# Shaping a Nanobody Against a Helix-Turn-Helix Regulator

The starting design was a 124-residue nanobody, modelled with its CDR2 and CDR3 loops against a helix-turn-helix transcriptional regulator. All structures and binding effects here were computed, and no binder was made or tested.

Target sequence: MATRSIEIGPAGIQAARNIERLRLLRGLSQRGLAERCTALGRPMTNIALSRTERARRRCDVDDLVAIASALGVSPISLLTTWAAPRG

Starting binder: QVQLQESGGGLVQAGGSLRLSCAASGRSLSRYNVGWFRQAPGKEREFVATVIRKYDMIVYADFVKGRFTLSRDNAKNMVYLQMNSLKPEDTAVYYCGALDSTTSSLDAEDMDYWGQGTQVTVSS

Computed backbone of the complex, before any changes:
């Protein structure tokens, strides 16, 4: 019986995409971003961040705030739709 | 499966330039992000530059600071790294790495395929 498997909803999926895109725009590896989060006091591994970006791991509020700080944006920026840098 | 072959490495004086080439072959090559990593003796392999097909972008490590330019020729399945203003600190074995384009990790440990590497040596 699955007891804690709650589907990640649209907001979590949007955050996952925004985190991935912003990290890439800054040229950061997943390890590099995870190290920044850890240095800010929120322990994070590159594996956990990879799963977060792929929407295979829930991004709770504390993760969101730490990741936003590590990326140099407000947490709101991770929850809103970004214009794609699609050519 | 994907096969990668690097070329273009060599010995160059500080301030000089080199152009590295990566020939990629195999099924569904359009499904891969192909990029460059480097490894100096005693150090871990580190990200330099890569194509990110998911977002149609090219990303660079911070230490590049505009000195290297990644380009590609999709018709020939080639990825190039133009390296200008080379410094002794750029001395390393440079590897071409490929990762399924549905993911975007820049960590060397996540790459699906590697080439054999090409030595770049920058003398002072």

Numbering runs sequentially along each chain, without an antibody scheme.

In CDR2, Ile52, Tyr55, Met57 and Val59 gathered around Leu24 on a target helix, while Lys54 formed a salt bridge with target Glu20. In CDR3, Ser104 hydrogen-bonded to the same helix, and Leu106 lay along the loop that followed it. Target Arg31, on the next helix, met the binder's Asp107, Glu109 and framework residue Glu44.

## 1. S104T

The binder's Ser104 hydrogen-bonded to target Glu20 and Arg23 and rested against Glu20 and Leu24. Threonine here was computed to be favorable, and the variant became the running best. The contacts were unchanged, so they did not explain the gain; perhaps the branched side chain steadied the loop while keeping the hydroxyl.

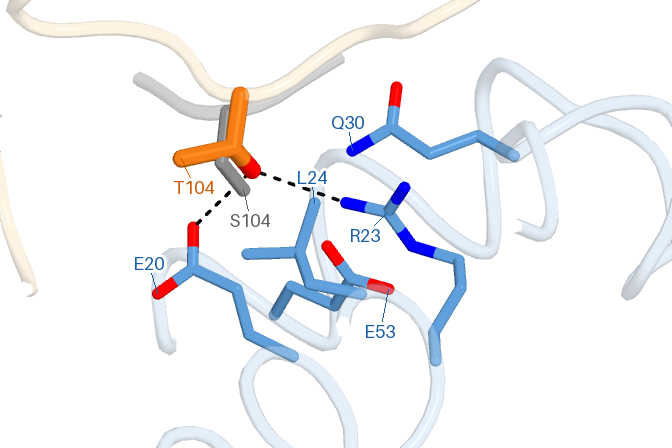
S104T, with the old side chain gray, the new one orange, and target residues including Glu20, Arg23 and Leu24 blue. Here and below, any dashes link polar atoms that lie close in one sampled model; the text goes by what most predictions agree on, which may be fewer bonds.

## 2. Y55W, D107H

Tyr55 hydrogen-bonded to target Glu20 and covered Leu24, while Asp107 hydrogen-bonded to target Ser29 and the Arg31 backbone. Against the running best, the pair was computed to be strongly unfavorable. No reliable bound arrangement emerged. Losing the tyrosine hydroxyl, the aspartate charge or both could have been responsible.

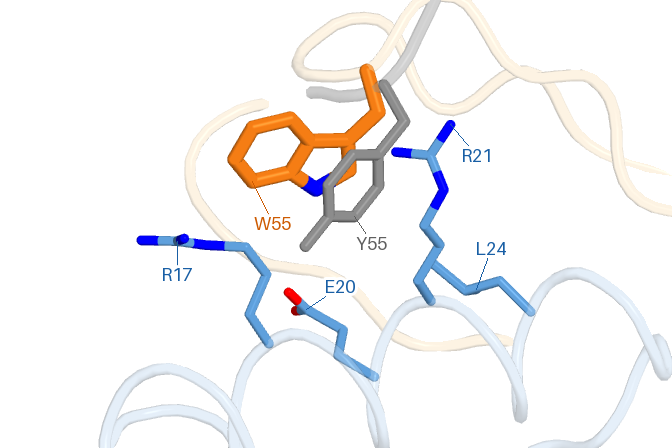
Y55W laid onto the earlier pose, near target Glu20, Arg21 and Leu24.

## 3. S28T, L99T, S101D, T102S

Neither the binder's Ser28 in CDR1 nor its Leu99, Ser101 and Thr102 in CDR3 touched the target consistently. These mutations were computed to be favorable, and all were carried forward.

The new residues also stayed off the target. However, binder Ser105 now met target Gln30 and formed hydrogen bonds from its backbone to Arg23 and the Gln30 backbone. Met57 lost contact with target Leu25, and Leu106 with target Leu28. CDR3 may have settled into a better shape, though no single mutation could be credited.

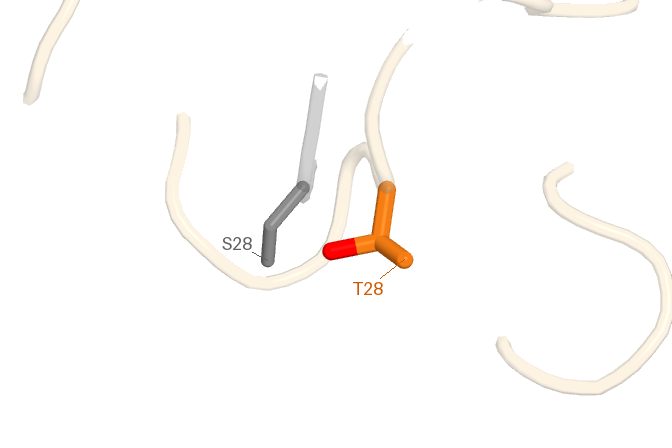
S28T, with the old binder laid onto the new pose and no target residue close enough to draw.

## 4. L106M, D110P

Leu106 sat against target Leu24 and Ser29, whereas Asp110 had no steady target partner. The result was computed to be highly unfavorable. Met106 kept those contacts and added target Leu28, but binder Glu109 lost a hydrogen bond that it made to target Asn46 in the running best. Proline may have distorted the neighboring backbone, although methionine could also have contributed.

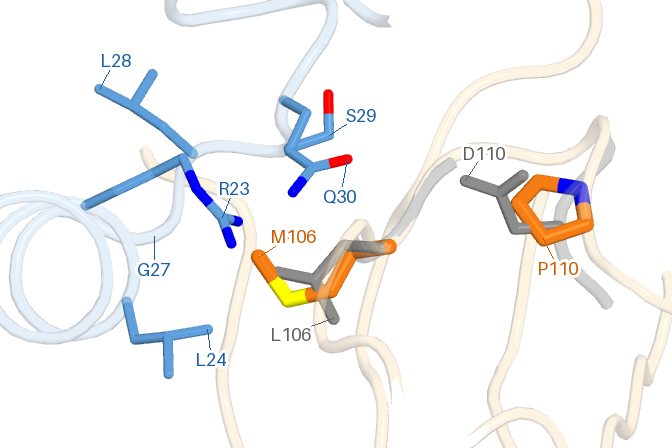
L106M and D110P, with target Leu24, Leu28 and Ser29.

## 5. K54R, Y55W, S105P, D110E

Lys54 and Tyr55 engaged target Glu20, Ser105 bonded through its backbone to target Arg23 and Gln30, and Asp110 made no lasting contact. Computed to be strongly unfavorable, this variant could not be placed reliably on the target. Proline restricts the backbone and lacks an amide hydrogen, making S105P a suspect alongside the bulky tryptophan.

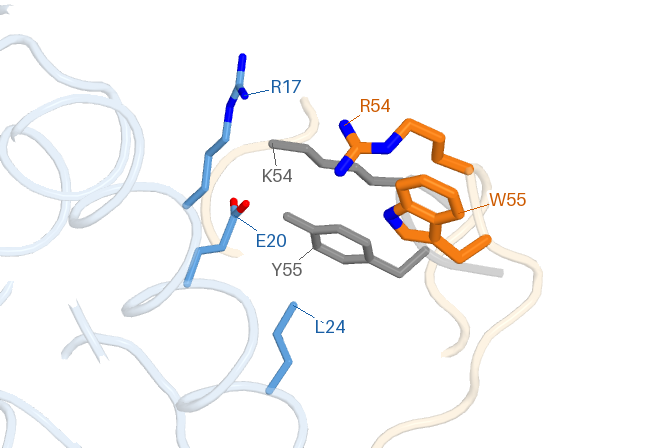
Y55W and K54R overlaid on the earlier pose, beside target Arg17, Glu20 and Leu24.

## 6. T104S

Thr104, hydrogen-bonded to target Glu20 and Arg23, was returned to serine. The reversal was computed to be unfavorable. Serine again made the same contacts, so the preference for threonine held in a second background, possibly because its methyl group limited motion.

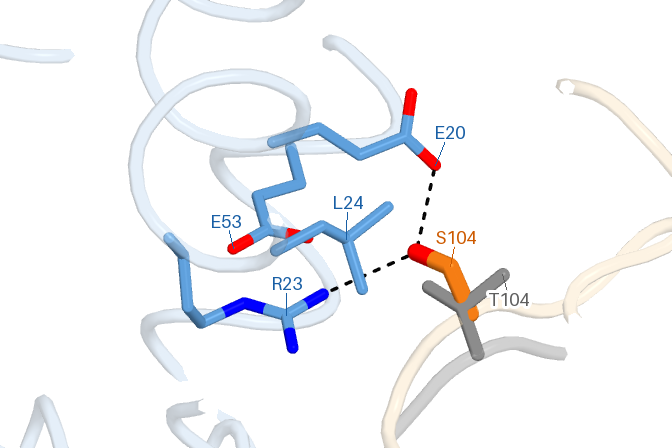
T104S beside target Glu20, Arg23 and Leu24.

## 7. Y55H, E109P

Tyr55 touched target Glu20 and Leu24, and Glu109 formed a salt bridge with target Arg31 and a hydrogen bond to Asn46. Replacing both was computed to be very unfavorable. His55 hydrogen-bonded to target Glu20 and Arg21 but left Leu24, while Pro109 only grazed target Arg31. The new polar contact probably could not repay the lost hydrophobic cover and charge pairing.

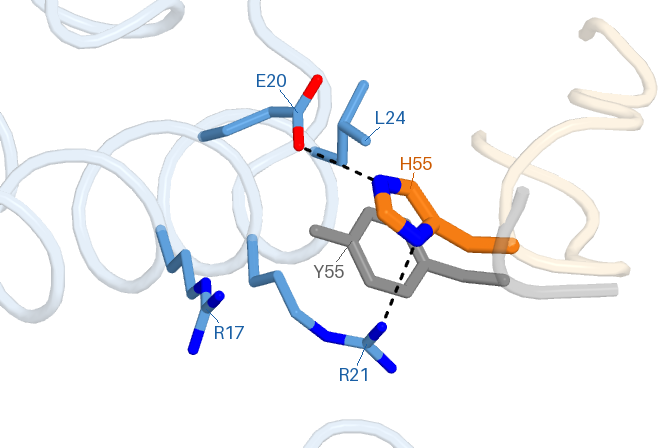
Y55H among target Glu20, Arg21 and Leu24.

## 8. T104Y

Thr104 lay against target Glu20 and Leu24, with side-chain hydrogen bonds to Glu20 and Arg23. Tyrosine was computed to be unfavorable by a wide margin. It kept the Leu24 contact and a backbone bond to Arg23 but lost the side-chain bonds, and binder Met57 shifted from target Leu24 to Leu25. The long ring likely carried its hydroxyl beyond the partners that serine and threonine reached.

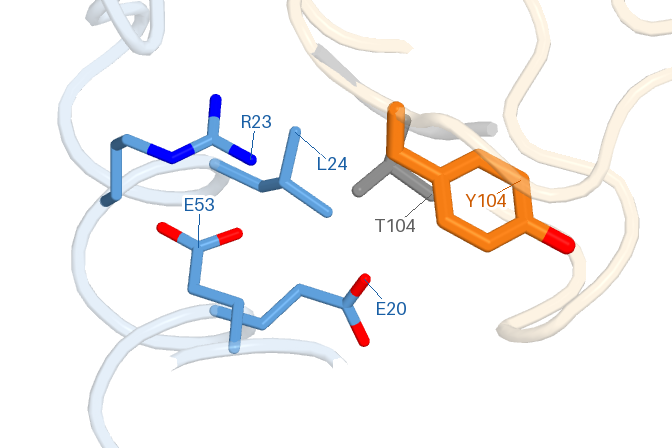
T104Y with target Glu20, Arg23, Leu24 and Glu53.

## 9. S105T, L106T

Ser105 bonded to target Arg23 and Gln30, and Leu106 leaned on target Leu24 and Ser29. The double mutation was computed to be strongly unfavorable, leaving the binding geometry uncertain. Branching close to the backbone may have strained the loop, or the smaller, polar Thr106 may have covered the target poorly.

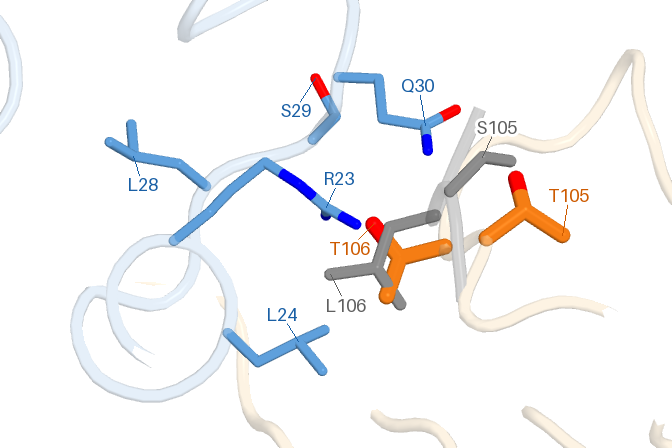
S105T and L106T near target Arg23, Leu24, Ser29 and Gln30.

## 10. D107P

Asp107 hydrogen-bonded to target Ser29 and the Arg31 backbone, near the start of a helix. On its own, proline was computed to be highly unfavorable, and no dependable complex was predicted. A helix's first turn exposes amide groups that suit a carboxylate. Proline could not accept those bonds with its side chain and may also have bent CDR3.

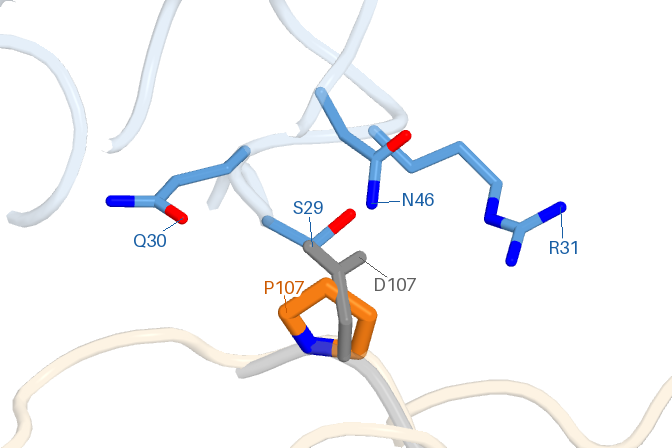
D107P laid onto the earlier pose, by target Ser29, Gln30 and Arg31.

## 11. Y55F, V59E, T104I, L106M

Tyr55, Val59, Thr104 and Leu106 all touched target Leu24, with Tyr55 and Thr104 also hydrogen-bonding to target Glu20. This set was computed to be very unfavorable and had no clear placement. Removing both hydroxyls and putting a charge beside a hydrophobic patch were plausible but inseparable causes.

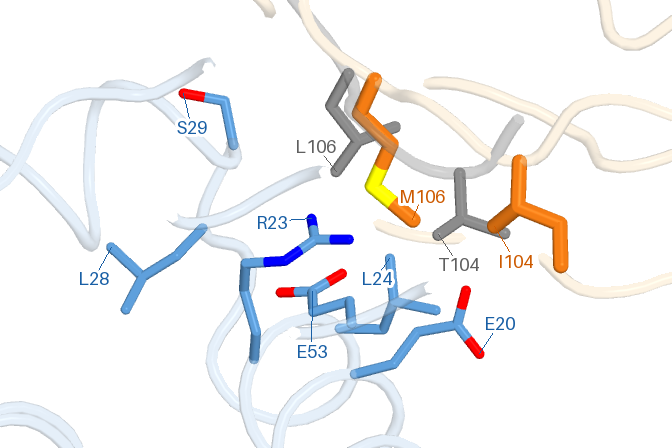
T104I and L106M overlaid on the earlier pose, with target Glu20, Arg23, Leu24 and Ser29.

## 12. K54N

Lys54 formed a salt bridge with target Glu20. The change to asparagine was computed to be unfavorable. Asn54 had no steady target contact, and binder Ser105 lost its backbone bond to target Arg23. The shorter, neutral side chain presumably lacked both the reach and the charge for Glu20.

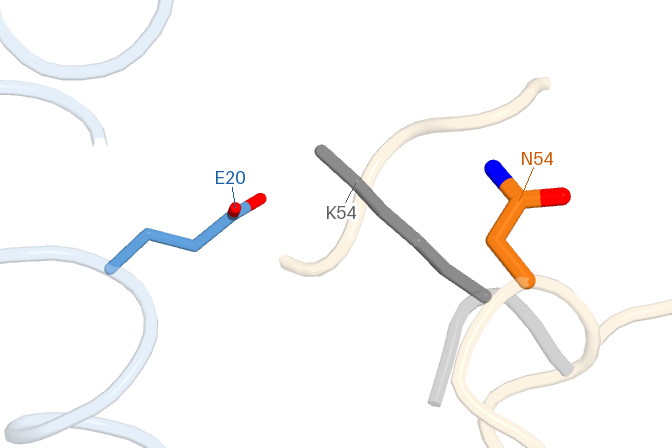
K54N and target Glu20.

## 13. S105R, D107N

Ser105 engaged target Arg23 and Gln30, while Asp107 engaged target Ser29 and Arg31. Together the mutations were computed to be strongly unfavorable. Arg105 held on to target Gln30 but lost Arg23. Asn107 bonded to the target backbone at Gln30 and Arg31, giving up the Ser29 bond and the packing against Arg31. Adding positive charge while removing negative charge probably suited this arginine-rich surface poorly.

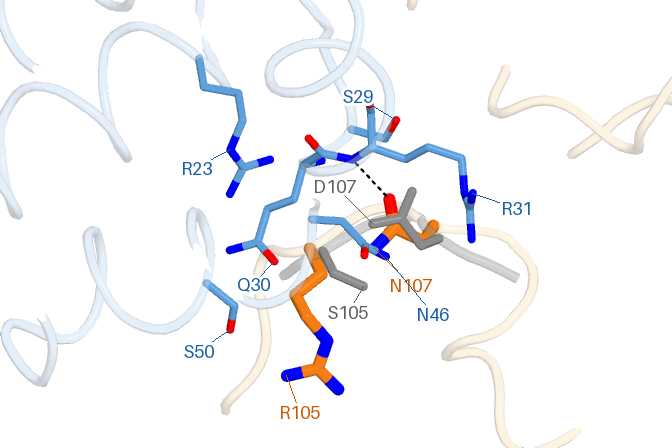
S105R and D107N with target Arg23, Ser29, Gln30 and Arg31.

## 14. D107E

Asp107, the partner of target Ser29 and Arg31, was lengthened by a methylene group. The effect was computed to be about neutral, and aspartate stayed. Glu107 gave up target Ser29 but bonded to the Gln30 and Arg31 backbone and formed a salt bridge with Arg31. Elsewhere, Met57 regained target Leu25, while Ser105 lost its bond to target Arg23 and Glu109 its bond to target Asn46. Gains and losses apparently balanced.

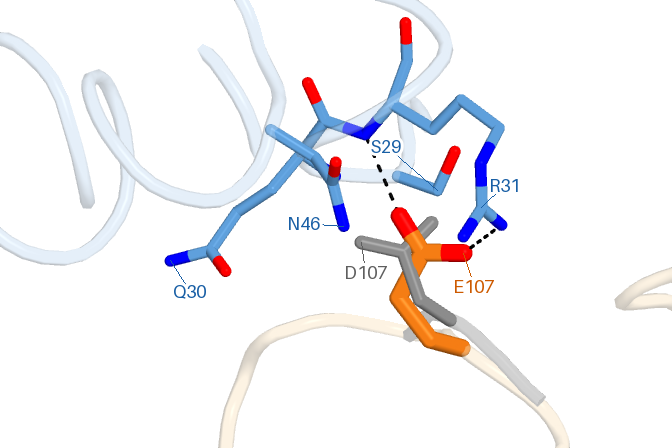
D107E beside target Ser29, Gln30, Arg31 and Asn46.

## 15. Y55E, M57W, S105Y, D107N

Tyr55 and Met57 covered target Leu24, with Tyr55 also bonding to target Glu20. Ser105 and Asp107 held target Arg23 and the stretch from Ser29 to Arg31. The combination was computed to be highly unfavorable, without a trustworthy pose. Possible causes included repulsion between Glu55 and target Glu20, crowding by the new rings, and the lost charge at 107.

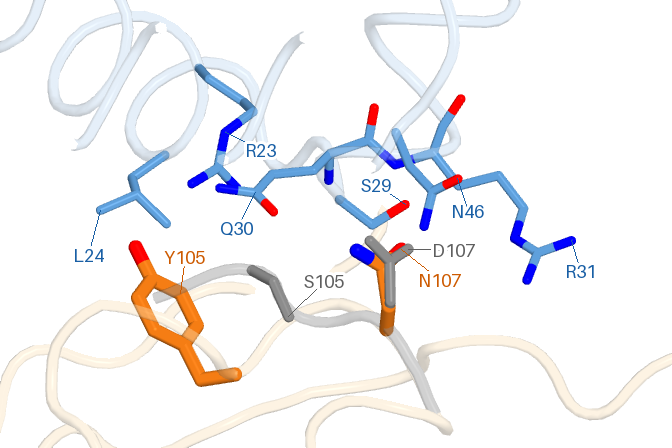
S105Y and D107N laid onto the earlier pose, near target Arg23, Ser29, Gln30 and Arg31.

## 16. D110T

Asp110 in CDR3 had no lasting contact with the target. Threonine was computed to make little difference and was not kept. It made no steady contact either, which suggested that the charge here mattered little.

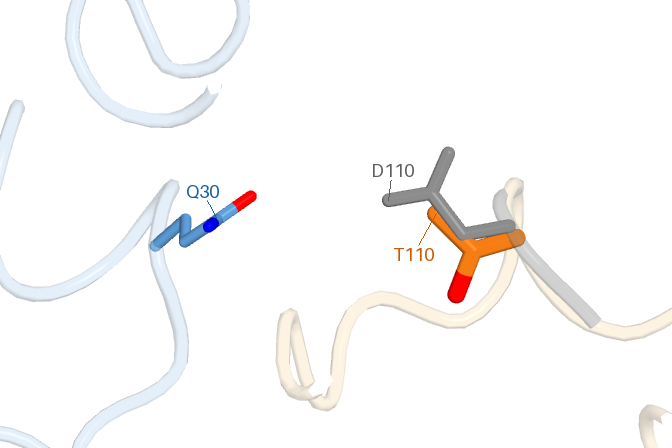
D110T with target Gln30.

## 17. L29S, T103D

The binder's Leu29 in CDR1 and Thr103 in CDR3 both lacked steady target contacts. This variant was computed to be favorable and became the running best. Neither new residue engaged the target, although binder Met57 regained target Leu25. The contacts offered little explanation; extra negative charge near a basic surface or a change in loop shape may have helped.

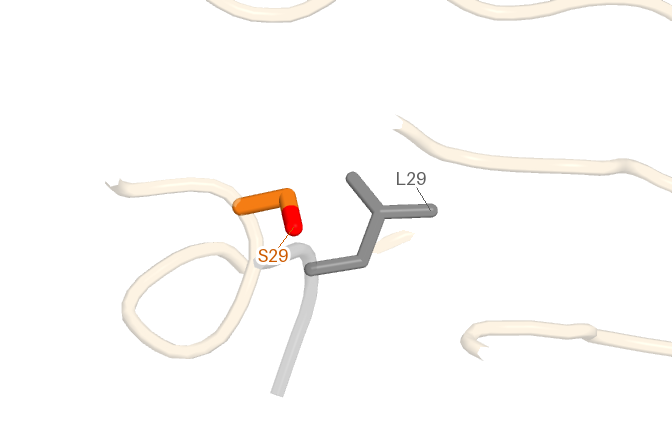
L29S, with no target residue close enough to draw.

## 18. T104S, D107P

Thr104 bonded to target Glu20 and Arg23, and Asp107 to target Ser29 and Arg31. Relative to the new running best, the pair was computed to be strongly unfavorable. Its position on the target was unresolved. Both mutations had been detrimental alone, and those results pointed to proline as the larger cause.

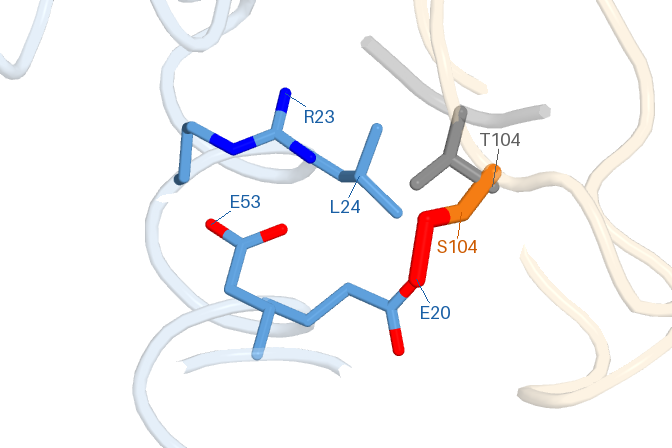
T104S near target Glu20, Arg23 and Leu24.

## 19. T104I, S105Y, L106F, D107L

The binder segment from Thr104 to Asp107 touched target Glu20, Arg23, Leu24 and Ser29 through Arg31. Replacing it was computed to be very unfavorable, and no convincing complex resulted. The larger, more hydrophobic residues probably sacrificed hydrogen bonds at 104 and 107 and crowded a largely polar surface.

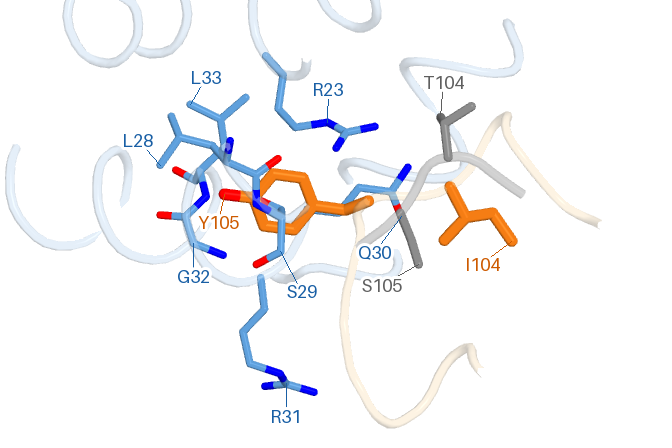
T104I and S105Y overlaid on the earlier pose, with target Arg23, Ser29, Gln30 and Arg31.

## The final design and what the target wanted

The overall best was variant 17, carrying S28T, L29S, L99T, S101D, T102S, T103D and S104T. It was computed to be far more favorable than the start, with a confidently predicted interface.

Final binder: QVQLQESGGGLVQAGGSLRLSCAASGRTSSRYNVGWFRQAPGKEREFVATVIRKYDMIVYADFVKGRFTLSRDNAKNMVYLQMNSLKPEDTAVYYCGATDDSDTSLDAEDMDYWGQGTQVTVSS

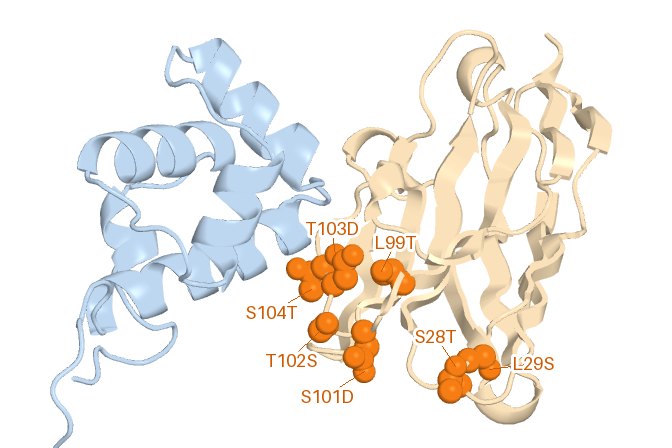
The final complex, with the target pale blue, the binder pale orange, and side chains that differ from the start as orange spheres.

The predictions favored hydrophobic cover for target Leu24, supplied by the binder's Ile52, Tyr55, Met57, Val59 and Leu106, with precise polar contacts around it. Target Glu20 was best served by a long, positive lysine at 54, tyrosine's hydroxyl at 55, and a small hydroxyl-bearing residue at 104, where threonine outdid serine.

Further along CDR3, they favored a small serine at 105, whose backbone bonded to target Arg23 and Gln30. Acidic residues suited target Arg31: aspartate or glutamate at 107, and glutamate at 109. Apart from S104T, every retained mutation lay outside the direct contacts, so the surrounding loop positions were worth varying.

The predictions argued against tyrosine at 104, proline at 107 and giving up the salt bridge at 54. With less certainty, because the mutations came in groups, they also argued against replacing Tyr55, placing other prolines between 105 and 110, and adding bulk or positive charge to the contacting stretch of CDR3.